Substitutions in an antibody Fv modelled against a Megasphaera DUF551 protein

The target is a DUF551 domain-containing protein from Megasphaera, possibly a single domain of it.

Target sequence: MRWVDVRECLPDTADRVLVAMYVRAVKPVIAVGQYHGTYWIVDEYSRPVRLNEVQYWDPIPAIPHERKAEREEKHYD

Starting Fv, with heavy (H:) and light (L:) chains each numbered sequentially: VH: QVQLVQSGAEVKKPGASVKVSCKASGYTFTDYDMHWVRQAPGQGLEWIGEFFTGVGYANYNEKFKSKATMTVDTSTNTAYMELSSLRSEDTAVYYCASAKVIRGQNLMAYWGQGTLVTVSS VL: DIQMTQSPSSLSASVGDRVTITCSASSSDVDAYWYQQKPGKAPKLLIYDASKLGSGVPSRFSGSGSGTDYTFTISSLQPEDIATYYCQQDWELPLTFGQGTKVEIK

Structure prediction before any mutation:
Amino acid sequence: MRWVDVRECLPDTADRVLVAMYVRAVKPVIAVGQYHGTYWIVDEYSRPVRLNEVQYWDPIPAIPHERKAEREEKHYD
Amino acid sequence: QVQLVQSGAEVKKPGASVKVSCKASGYTFTDYDMHWVRQAPGQGLEWIGEFFTGVGYANYNEKFKSKATMTVDTSTNTAYMELSSLRSEDTAVYYCASAKVIRGQNLMAYWGQGTLVTVSS
Amino acid sequence: DIQMTQSPSSLSASVGDRVTITCSASSSDVDAYWYQQKPGKAPKLLIYDASKLGSGVPSRFSGSGSGTDYTFTISSLQPEDIATYYCQQDWELPLTFGQGTKVEIK
Repeated sequence: MRWVDVRECLPDTADRVLVAMYVRAVKPVIAVGQYHGTYWIVDEYSRPVRLNEVQYWDPIPAIPHERKAEREEKHYD
Repeated sequence: QVQLVQSGAEVKKPGASVKVSCKASGYTFTDYDMHWVRQAPGQGLEWIGEFFTGVGYANYNEKFKSKATMTVDTSTNTAYMELSSLRSEDTAVYYCASAKVIRGQNLMAYWGQGTLVTVSS
Repeated sequence: DIQMTQSPSSLSASVGDRVTITCSASSSDVDAYWYQQKPGKAPKLLIYDASKLGSGVPSRFSGSGSGTDYTFTISSLQPEDIATYYCQQDWELPLTFGQGTKVEIK
């Protein structure tokens, strides 16, 4: 399972992550955001997003790479 | 040993303004958001707004948006709330509350002692 | 605005009694918070996320519930528990509190 519950664990403040917002509403939102301790900065929002507006986050997947010897992956620690 | 110490009681006439202060100590001021809550005599609690101290952004209860102005001074670790155009129904105890992040939630964990603002003619 | 409706508005109980206070939200899944306010004092957070104890809160205090209905319980009422208790939601702005429940000793 990929989605991490924000009530269990929060990402590093240096990381950009996928966020799942308003998951119980009619129109849930998935966006890219960054955790800032007491709020989120979410792409396409011009205001700070309150902690309880985000329910889940997920590391942004590494872009696929064709070389077999190495893959570069993002880490959210 | 987080501590929030508020300014003293105020008596004002209708139409005046008042500025309540809330000095924080025992934590890094910009790590916790600041809330303001009021309580009229014999009444319940009413949320006025929150201030994100780390980014300088305020969310107001729409009821208070034209009444209250929240600011901070990070050099003195002090939050302020100014109330304008005071009326007798603004008579209340005004609390500041510092919100700590607990299990990914921003909870009003630490409270000032309250400031009584009395508005009478 | 999400309305939080507490019941009862007041109650009187003996030391050692089990006390139950309810809070009904006008919107589902708010996961109520509970505060204690003693006379002349600021509120104190007791319960968050419907059921989690705040730091240093005695274990006789508990919370439960989901959806629109939340319950706060004192398992064995003590003299120092004389206070007014408030539920609160932080699901959407504005933050709102219940009307309060005044708890007294018989």

All structures and binding outcomes here are computational estimates, and none has been measured.

1. The first design carries H:G54->K in CDR-H2, where the glycine only grazes target Y39. Against the target, the variant is predicted to perform better than the starting Fv, and it becomes the parent. The lysine lightly brushes target H36 and Y39, while L:D29 stops packing against target R24. A long, positive side chain may suit this edge of the site, but such faint contacts do not explain the gain.

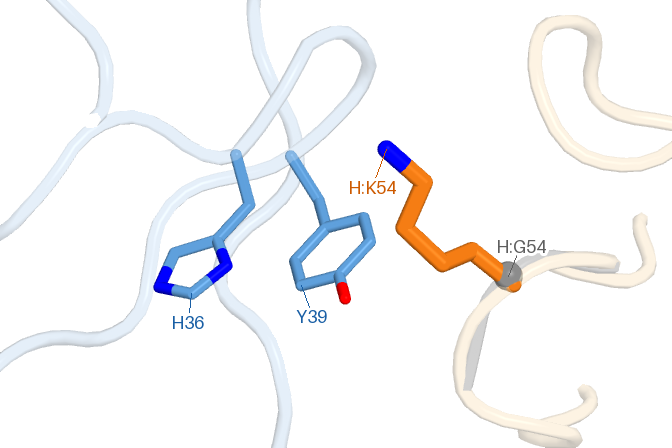
H:G54->K beside target H36 and Y39, with the old side chain gray, the new one orange and target residues blue, as in all close-ups. Each close-up shows one of several predicted models, with close polar atoms joined by dashes; some don't hold up in repeat predictions, and the text doesn't count them.

2. H:Y57->V replaces a CDR-H2 tyrosine that packs against target R47 and P48. In this variant, the binder's predicted hold on the target is much weaker, and the parent is kept. The model cannot place the Fv with confidence, so no new contacts can be assigned. An aromatic ring offers a broad face to both arginine and proline, and valine is probably too short to cover them.

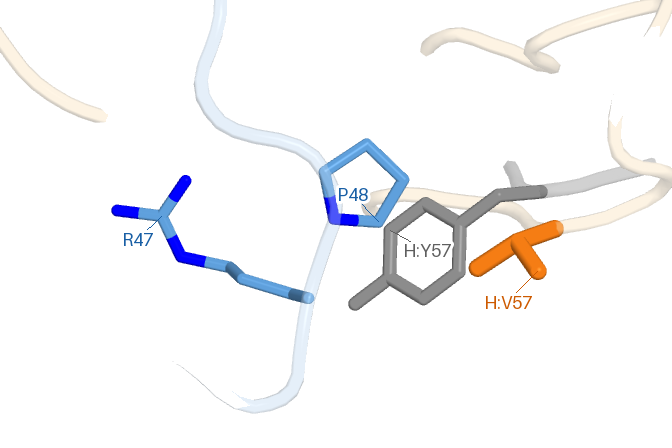
H:Y57->V with target R47 and P48.

3. This design combines H:Y32->R + H:F52->L + L:W91->L. In the parent, H:Y32 in CDR-H1 grazes target T38, H:F52 in CDR-H2 packs against target Y39 and P48, and L:W91 in CDR-L3 just reaches target Q55. With these substitutions, predicted binding improves, and all three pass into the new parent. H:R32 remains marginal at T38, H:L52 preserves the packing on Y39 and P48, and L:L91 forms a backbone hydrogen bond with target N52. H:V55 also gains packing on P48. Trading bulky rings for leucines may let the loops settle closer, although no single substitution can be credited.

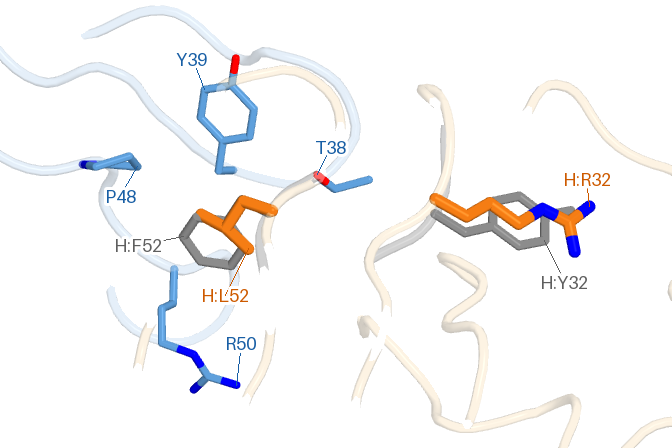
H:F52->L and H:Y32->R with target T38, Y39, P48 and R50.

4. H:N106->E alters a CDR-H3 asparagine in slight contact with target T38 and L51. The complex is predicted to be less favorable, so the parent stands. The glutamate touches the same residues just as lightly. Neither threonine nor leucine can offset a negative charge, so the likely cost is that of partly shielding a carboxylate from water without giving it a partner.

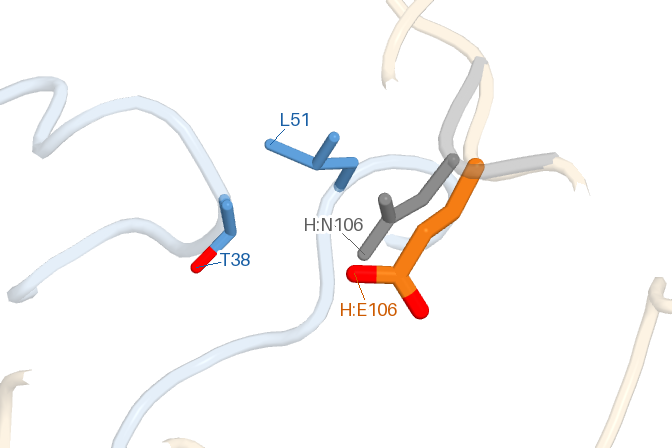
H:N106->E with target T38 and L51.

5. Next is H:T53->P + H:Q105->L + L:D31->P. H:T53 has no persistent target contact, H:Q105 in CDR-H3 grazes target R7, and L:D31 in CDR-L1 forms a salt bridge with that arginine. The variant is expected to perform worse than the parent and is set aside. H:L105 and H:R103 now pack against R7, but L:P31 gives up the salt bridge and only brushes target N52. H:P53 stays clear of the target. Packing may be a poor replacement for charge pairing at R7, though either proline could also strain its loop.

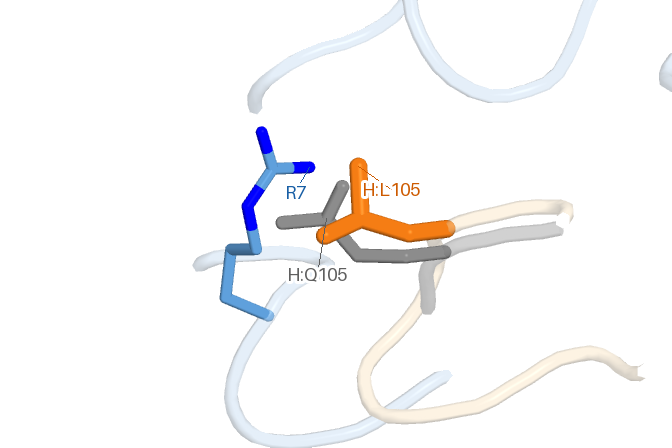
H:Q105->L with target R7.

6. H:R103->D + H:no other heavy-chain change is paired here with L:D31->Q + L:L93->R. In the parent, H:R103 in CDR-H3 forms a salt bridge with target E8, L:D31 forms one with target R7, and L:L93 in CDR-L3 packs against target R50. The modelled hold on the target is far weaker, and the parent is retained. Both salt bridges disappear: H:D103 merely grazes target V6 and R7, and L:Q31 grazes target N52. L:R93 packs against target R47 and R50, bringing its positive charge close to that of R47. Contacts around N52 rearrange, and H:D33 and H:V55 lose packing on target T38 and P48, respectively. Each substitution worsens the charge match, which probably accounts for the loss, but their shares are unknown.

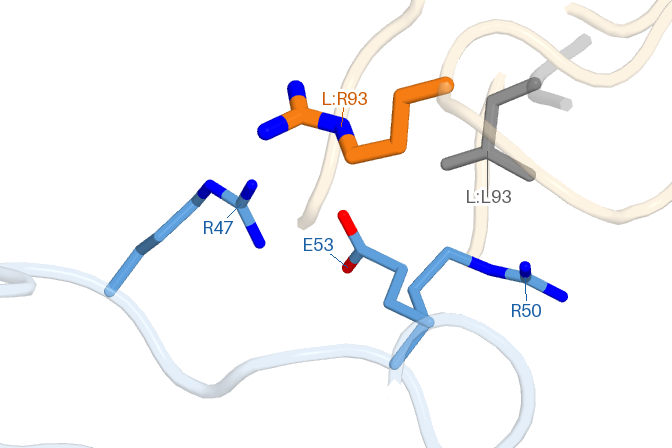
L:L93->R with target R47, R50 and E53.

7. In H:D33->F + H:T53->P + H:K100->V, only the CDR-H1 aspartate starts with a steady target contact, hydrogen bonding to and packing against target T38. Predicted binding weakens sharply, and the design is dropped. H:F33 only skims target T38, Y39 and R50, while H:P53 and H:V100 stay off the target. H:D31 and H:N106 pick up hydrogen bonds to T38, and L:D49 gains packing on target R7. Phenylalanine cannot replace the aspartate's polar interaction, a plausible cause, although the other substitutions may disturb their loops.

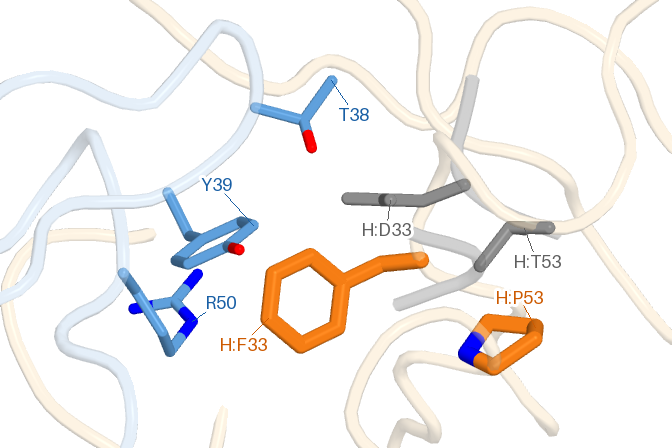
H:D33->F and H:T53->P with target T38, Y39 and R50.

8. H:D33->N changes the same T38-binding aspartate on its own, keeping its size and removing its charge. The complex is computed to be much less favorable, and the parent is unchanged. The asparagine still hydrogen bonds to target T38, through both side chain and backbone, though its packing there is lost. H:N106 also bonds to the T38 backbone, and H:R103 and L:D90 gain packing on target R7 and N52, respectively. These contacts do not readily explain so large a loss. The carboxylate itself probably matters, perhaps as a stronger hydrogen bond acceptor or through attraction to nearby target R50.

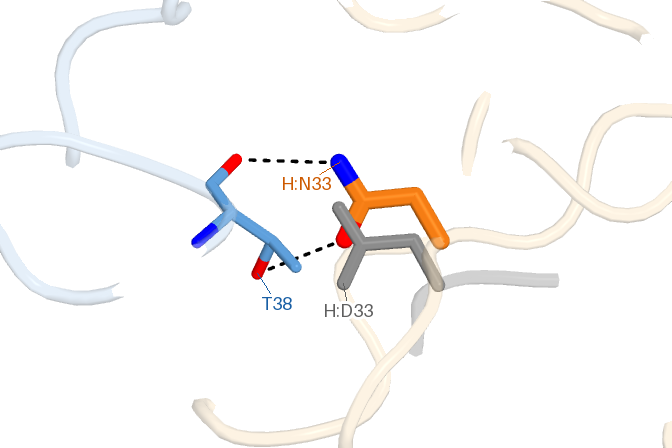
H:D33->N with target T38.

9. H:D33->Q + H:L52->V + L:L93->Y changes the residues that contact target T38, target Y39 and P48, and target R50, respectively. The variant is predicted to perform far worse than the parent and is not carried forward. H:Q33 hydrogen bonds to and packs against T38, and H:V52 keeps the leucine's contacts. L:Y93 has no lasting contact, and L:D90 loses its backbone hydrogen bond to target N52. H:K54 gains packing on Y39, and H:R103 gains packing and a hydrogen bond at target R7. The result again fits a need for negative charge at H:33, though the lost packing on R50 may contribute.

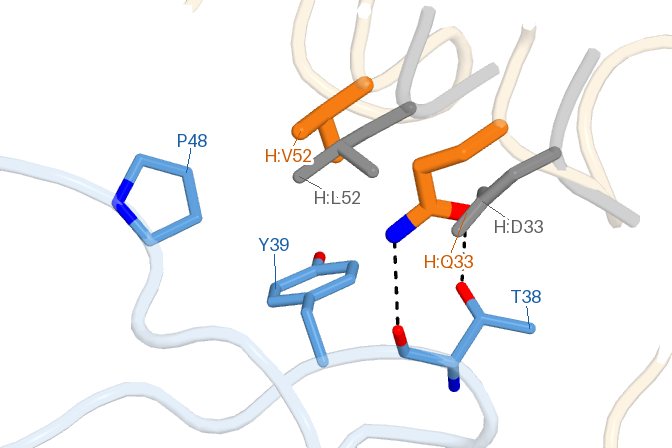
H:L52->V and H:D33->Q with target T38, Y39 and P48.

10. H:R103->P replaces the CDR-H3 arginine that pairs with target E8. The binder's expected hold is much weaker, so the parent remains. The proline packs against target R7 but cannot form the salt bridge. Further away, H:D33 loses its hydrogen bond and packing at target T38, and H:L52 loses target Y39, while H:K54, H:N106 and L:D29 gain contacts with target Y39, N52 and R24, respectively. Loss of the E8 pairing is a likely cause, shared with design 6, and proline may also reshape the loop enough to shift the heavy chain.

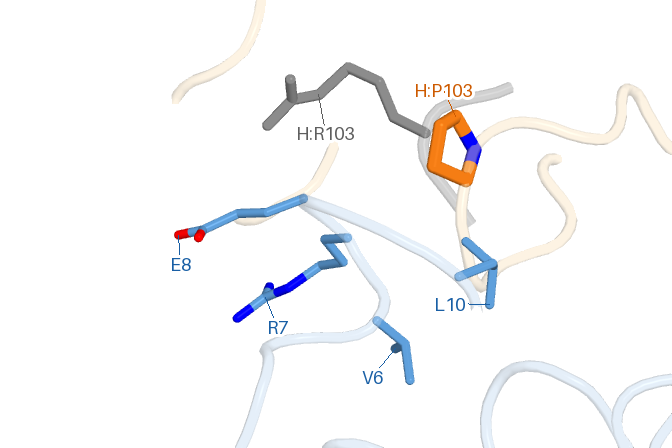
H:R103->P with target V6, R7, E8 and L10.

11. H:T53->I + H:K54->D + H:I102->G changes the lysine that brushes target H36 and Y39, along with CDR-H2 and CDR-H3 residues that make no steady target contact. Predicted binding falls steeply, and the parent is kept. No reliable pose emerges, so any explanation is tentative. The aspartate reverses the charge at the position that helped in design 1, and glycine may loosen CDR-H3, but the effects cannot be separated.

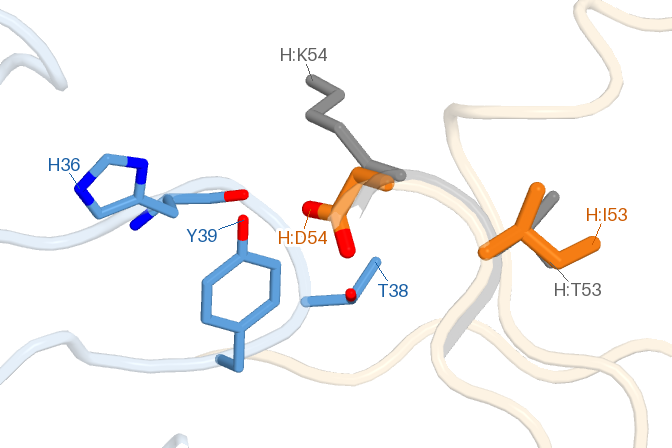
H:K54->D and H:T53->I laid onto the parent's pose, with target H36, T38 and Y39.

12. H:M108->L alters a CDR-H3 methionine with no persistent target contact. The modelled complex is about as favorable as before, and the parent keeps its methionine. The leucine also stays away from the target. H:N106 gains a hydrogen bond to the backbone of target T38, and H:V55 loses its packing on target P48. A hydrophobic residue of similar size probably supports the loop equally well.

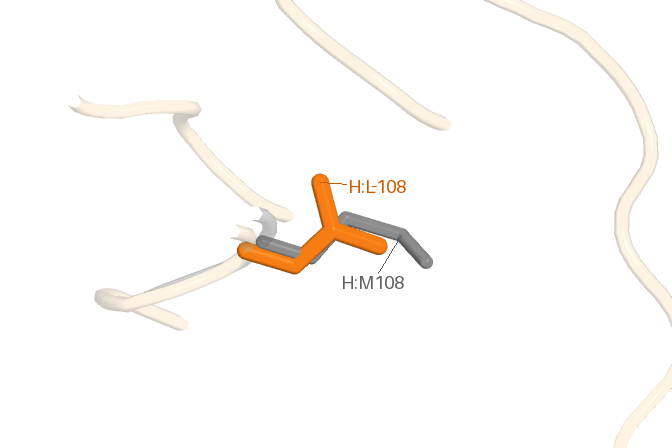
H:M108->L, with no target residue near enough to be drawn.

13. This design carries H:V55->I + H:Y57->N + L:D29->G. In the parent, H:V55 packs against target Y39 and P48, H:Y57 packs against target R47 and P48, and L:D29 in CDR-L1 packs and forms a salt bridge with target R24. The variant is predicted to perform much worse than the parent and is set aside. The Fv adopts a different pose, with H:I55 on target E44 and Y45, H:N57 on target K27, and L:G29 out of contact. Together with design 2, this suggests that the tyrosine helps fix the orientation, although losing the R24 salt bridge or enlarging H:55 may also matter.

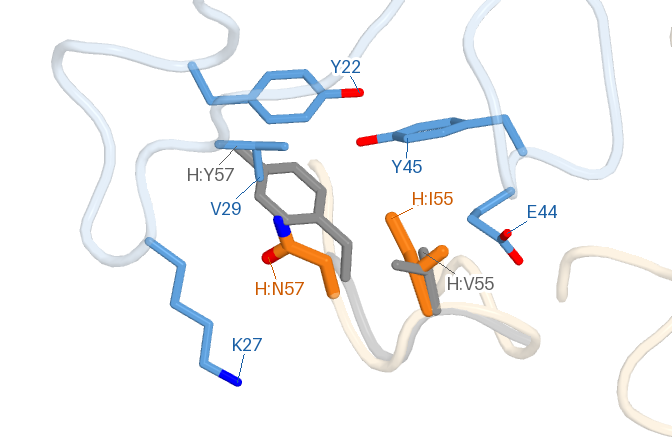
H:V55->I and H:Y57->N with the parent laid onto the new pose, beside target Y22, K27, V29, E44 and Y45.

14. L:L91->M replaces the CDR-L3 leucine that makes a backbone hydrogen bond with target N52. The predicted hold on the target is essentially unchanged, and the parent keeps its leucine. The methionine has no steady target contact. The hydrogen bond therefore seems to contribute little, and the position appears to accept either medium-sized nonpolar side chain.

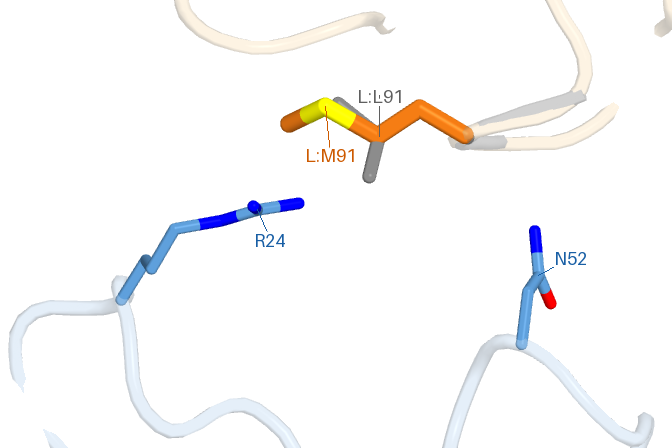
L:L91->M with target R24 and N52.

15. L:D31->Y + L:L91->N + L:L93->Q changes the salt bridge partner of target R7, the leucine bonded to target N52, and the leucine packed on target R50. Predicted binding weakens greatly, and the parent stands. L:Y31 packs against R7 and N52 without pairing charges, L:N91 only grazes target R24 and N52, and L:Q93 still packs against R50. H:R103 gains packing on R7, L:Y33 and L:D90 add contacts with N52, and H:V55 loses target P48. As in designs 5 and 6, the loss accompanies removal of L:D31, a likely contributor that is never changed alone.

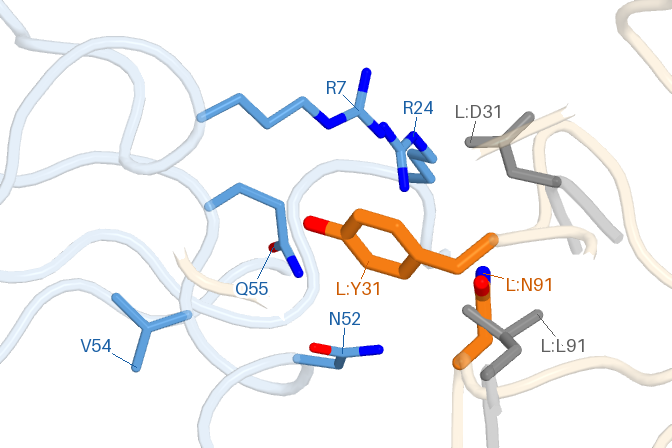
L:D31->Y and L:L91->N with target R7, R24, N52, V54 and Q55.

The best design overall is design 3, which differs from the start by H:Y32->R + H:F52->L + H:G54->K + L:W91->L. It is predicted to bind better than the starting Fv, with a confidently modelled interface.

Final sequence: VH: QVQLVQSGAEVKKPGASVKVSCKASGYTFTDRDMHWVRQAPGQGLEWIGEFLTKVGYANYNEKFKSKATMTVDTSTNTAYMELSSLRSEDTAVYYCASAKVIRGQNLMAYWGQGTLVTVSS VL: DIQMTQSPSSLSASVGDRVTITCSASSSDVDAYWYQQKPGKAPKLLIYDASKLGSGVPSRFSGSGSGTDYTFTISSLQPEDIATYYCQQDLELPLTFGQGTKVEIK

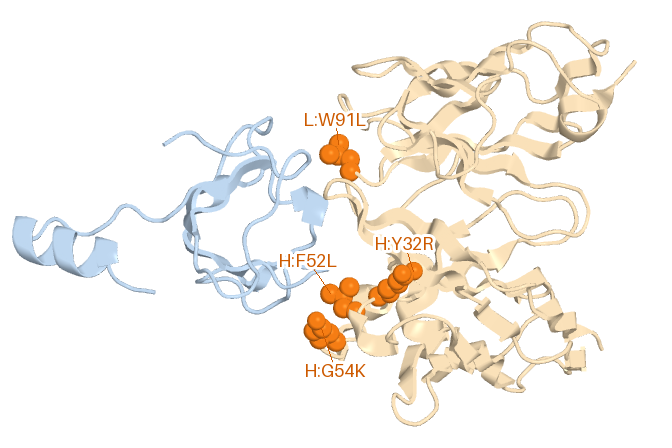
The final complex, with the target pale blue, the binder pale orange and side chains that differ from the start as orange spheres.

The predictions favor a binder that matches the charges on this arginine-rich, largely loop-based site. Acidic side chains meet target R7 (L:D31 and L:D49), R24 (L:D29) and R50 (H:E50 and L:D90), while H:R103 supplies a positive partner for target E8. Between the charged contacts, H:L52, H:V55 and H:Y57 cover target Y39, R47 and P48, H:V101 packs on target T38 and L51, and L:L93 lies against target R50. H:E50, H:V101, L:D49 and L:D90 are never varied, so their roles rest on the modelled structure alone.

Single substitutions give the firmest support to aspartate at H:33 beside target T38, a large aromatic side chain at H:57 and arginine at H:103. The predictions also prefer lysine to glycine at H:54, and accept leucine or methionine at L:91 and H:108. They disfavor neutralizing H:D33, shrinking H:Y57, and placing proline at H:103 or glutamate at H:106. On the weaker evidence of combined substitutions, they also argue against removing L:D31 or bringing a positive charge to L:93 near target R47. Extra packing or hydrogen bonds do not rescue predicted binding in any design that gives up one of these charged side chains.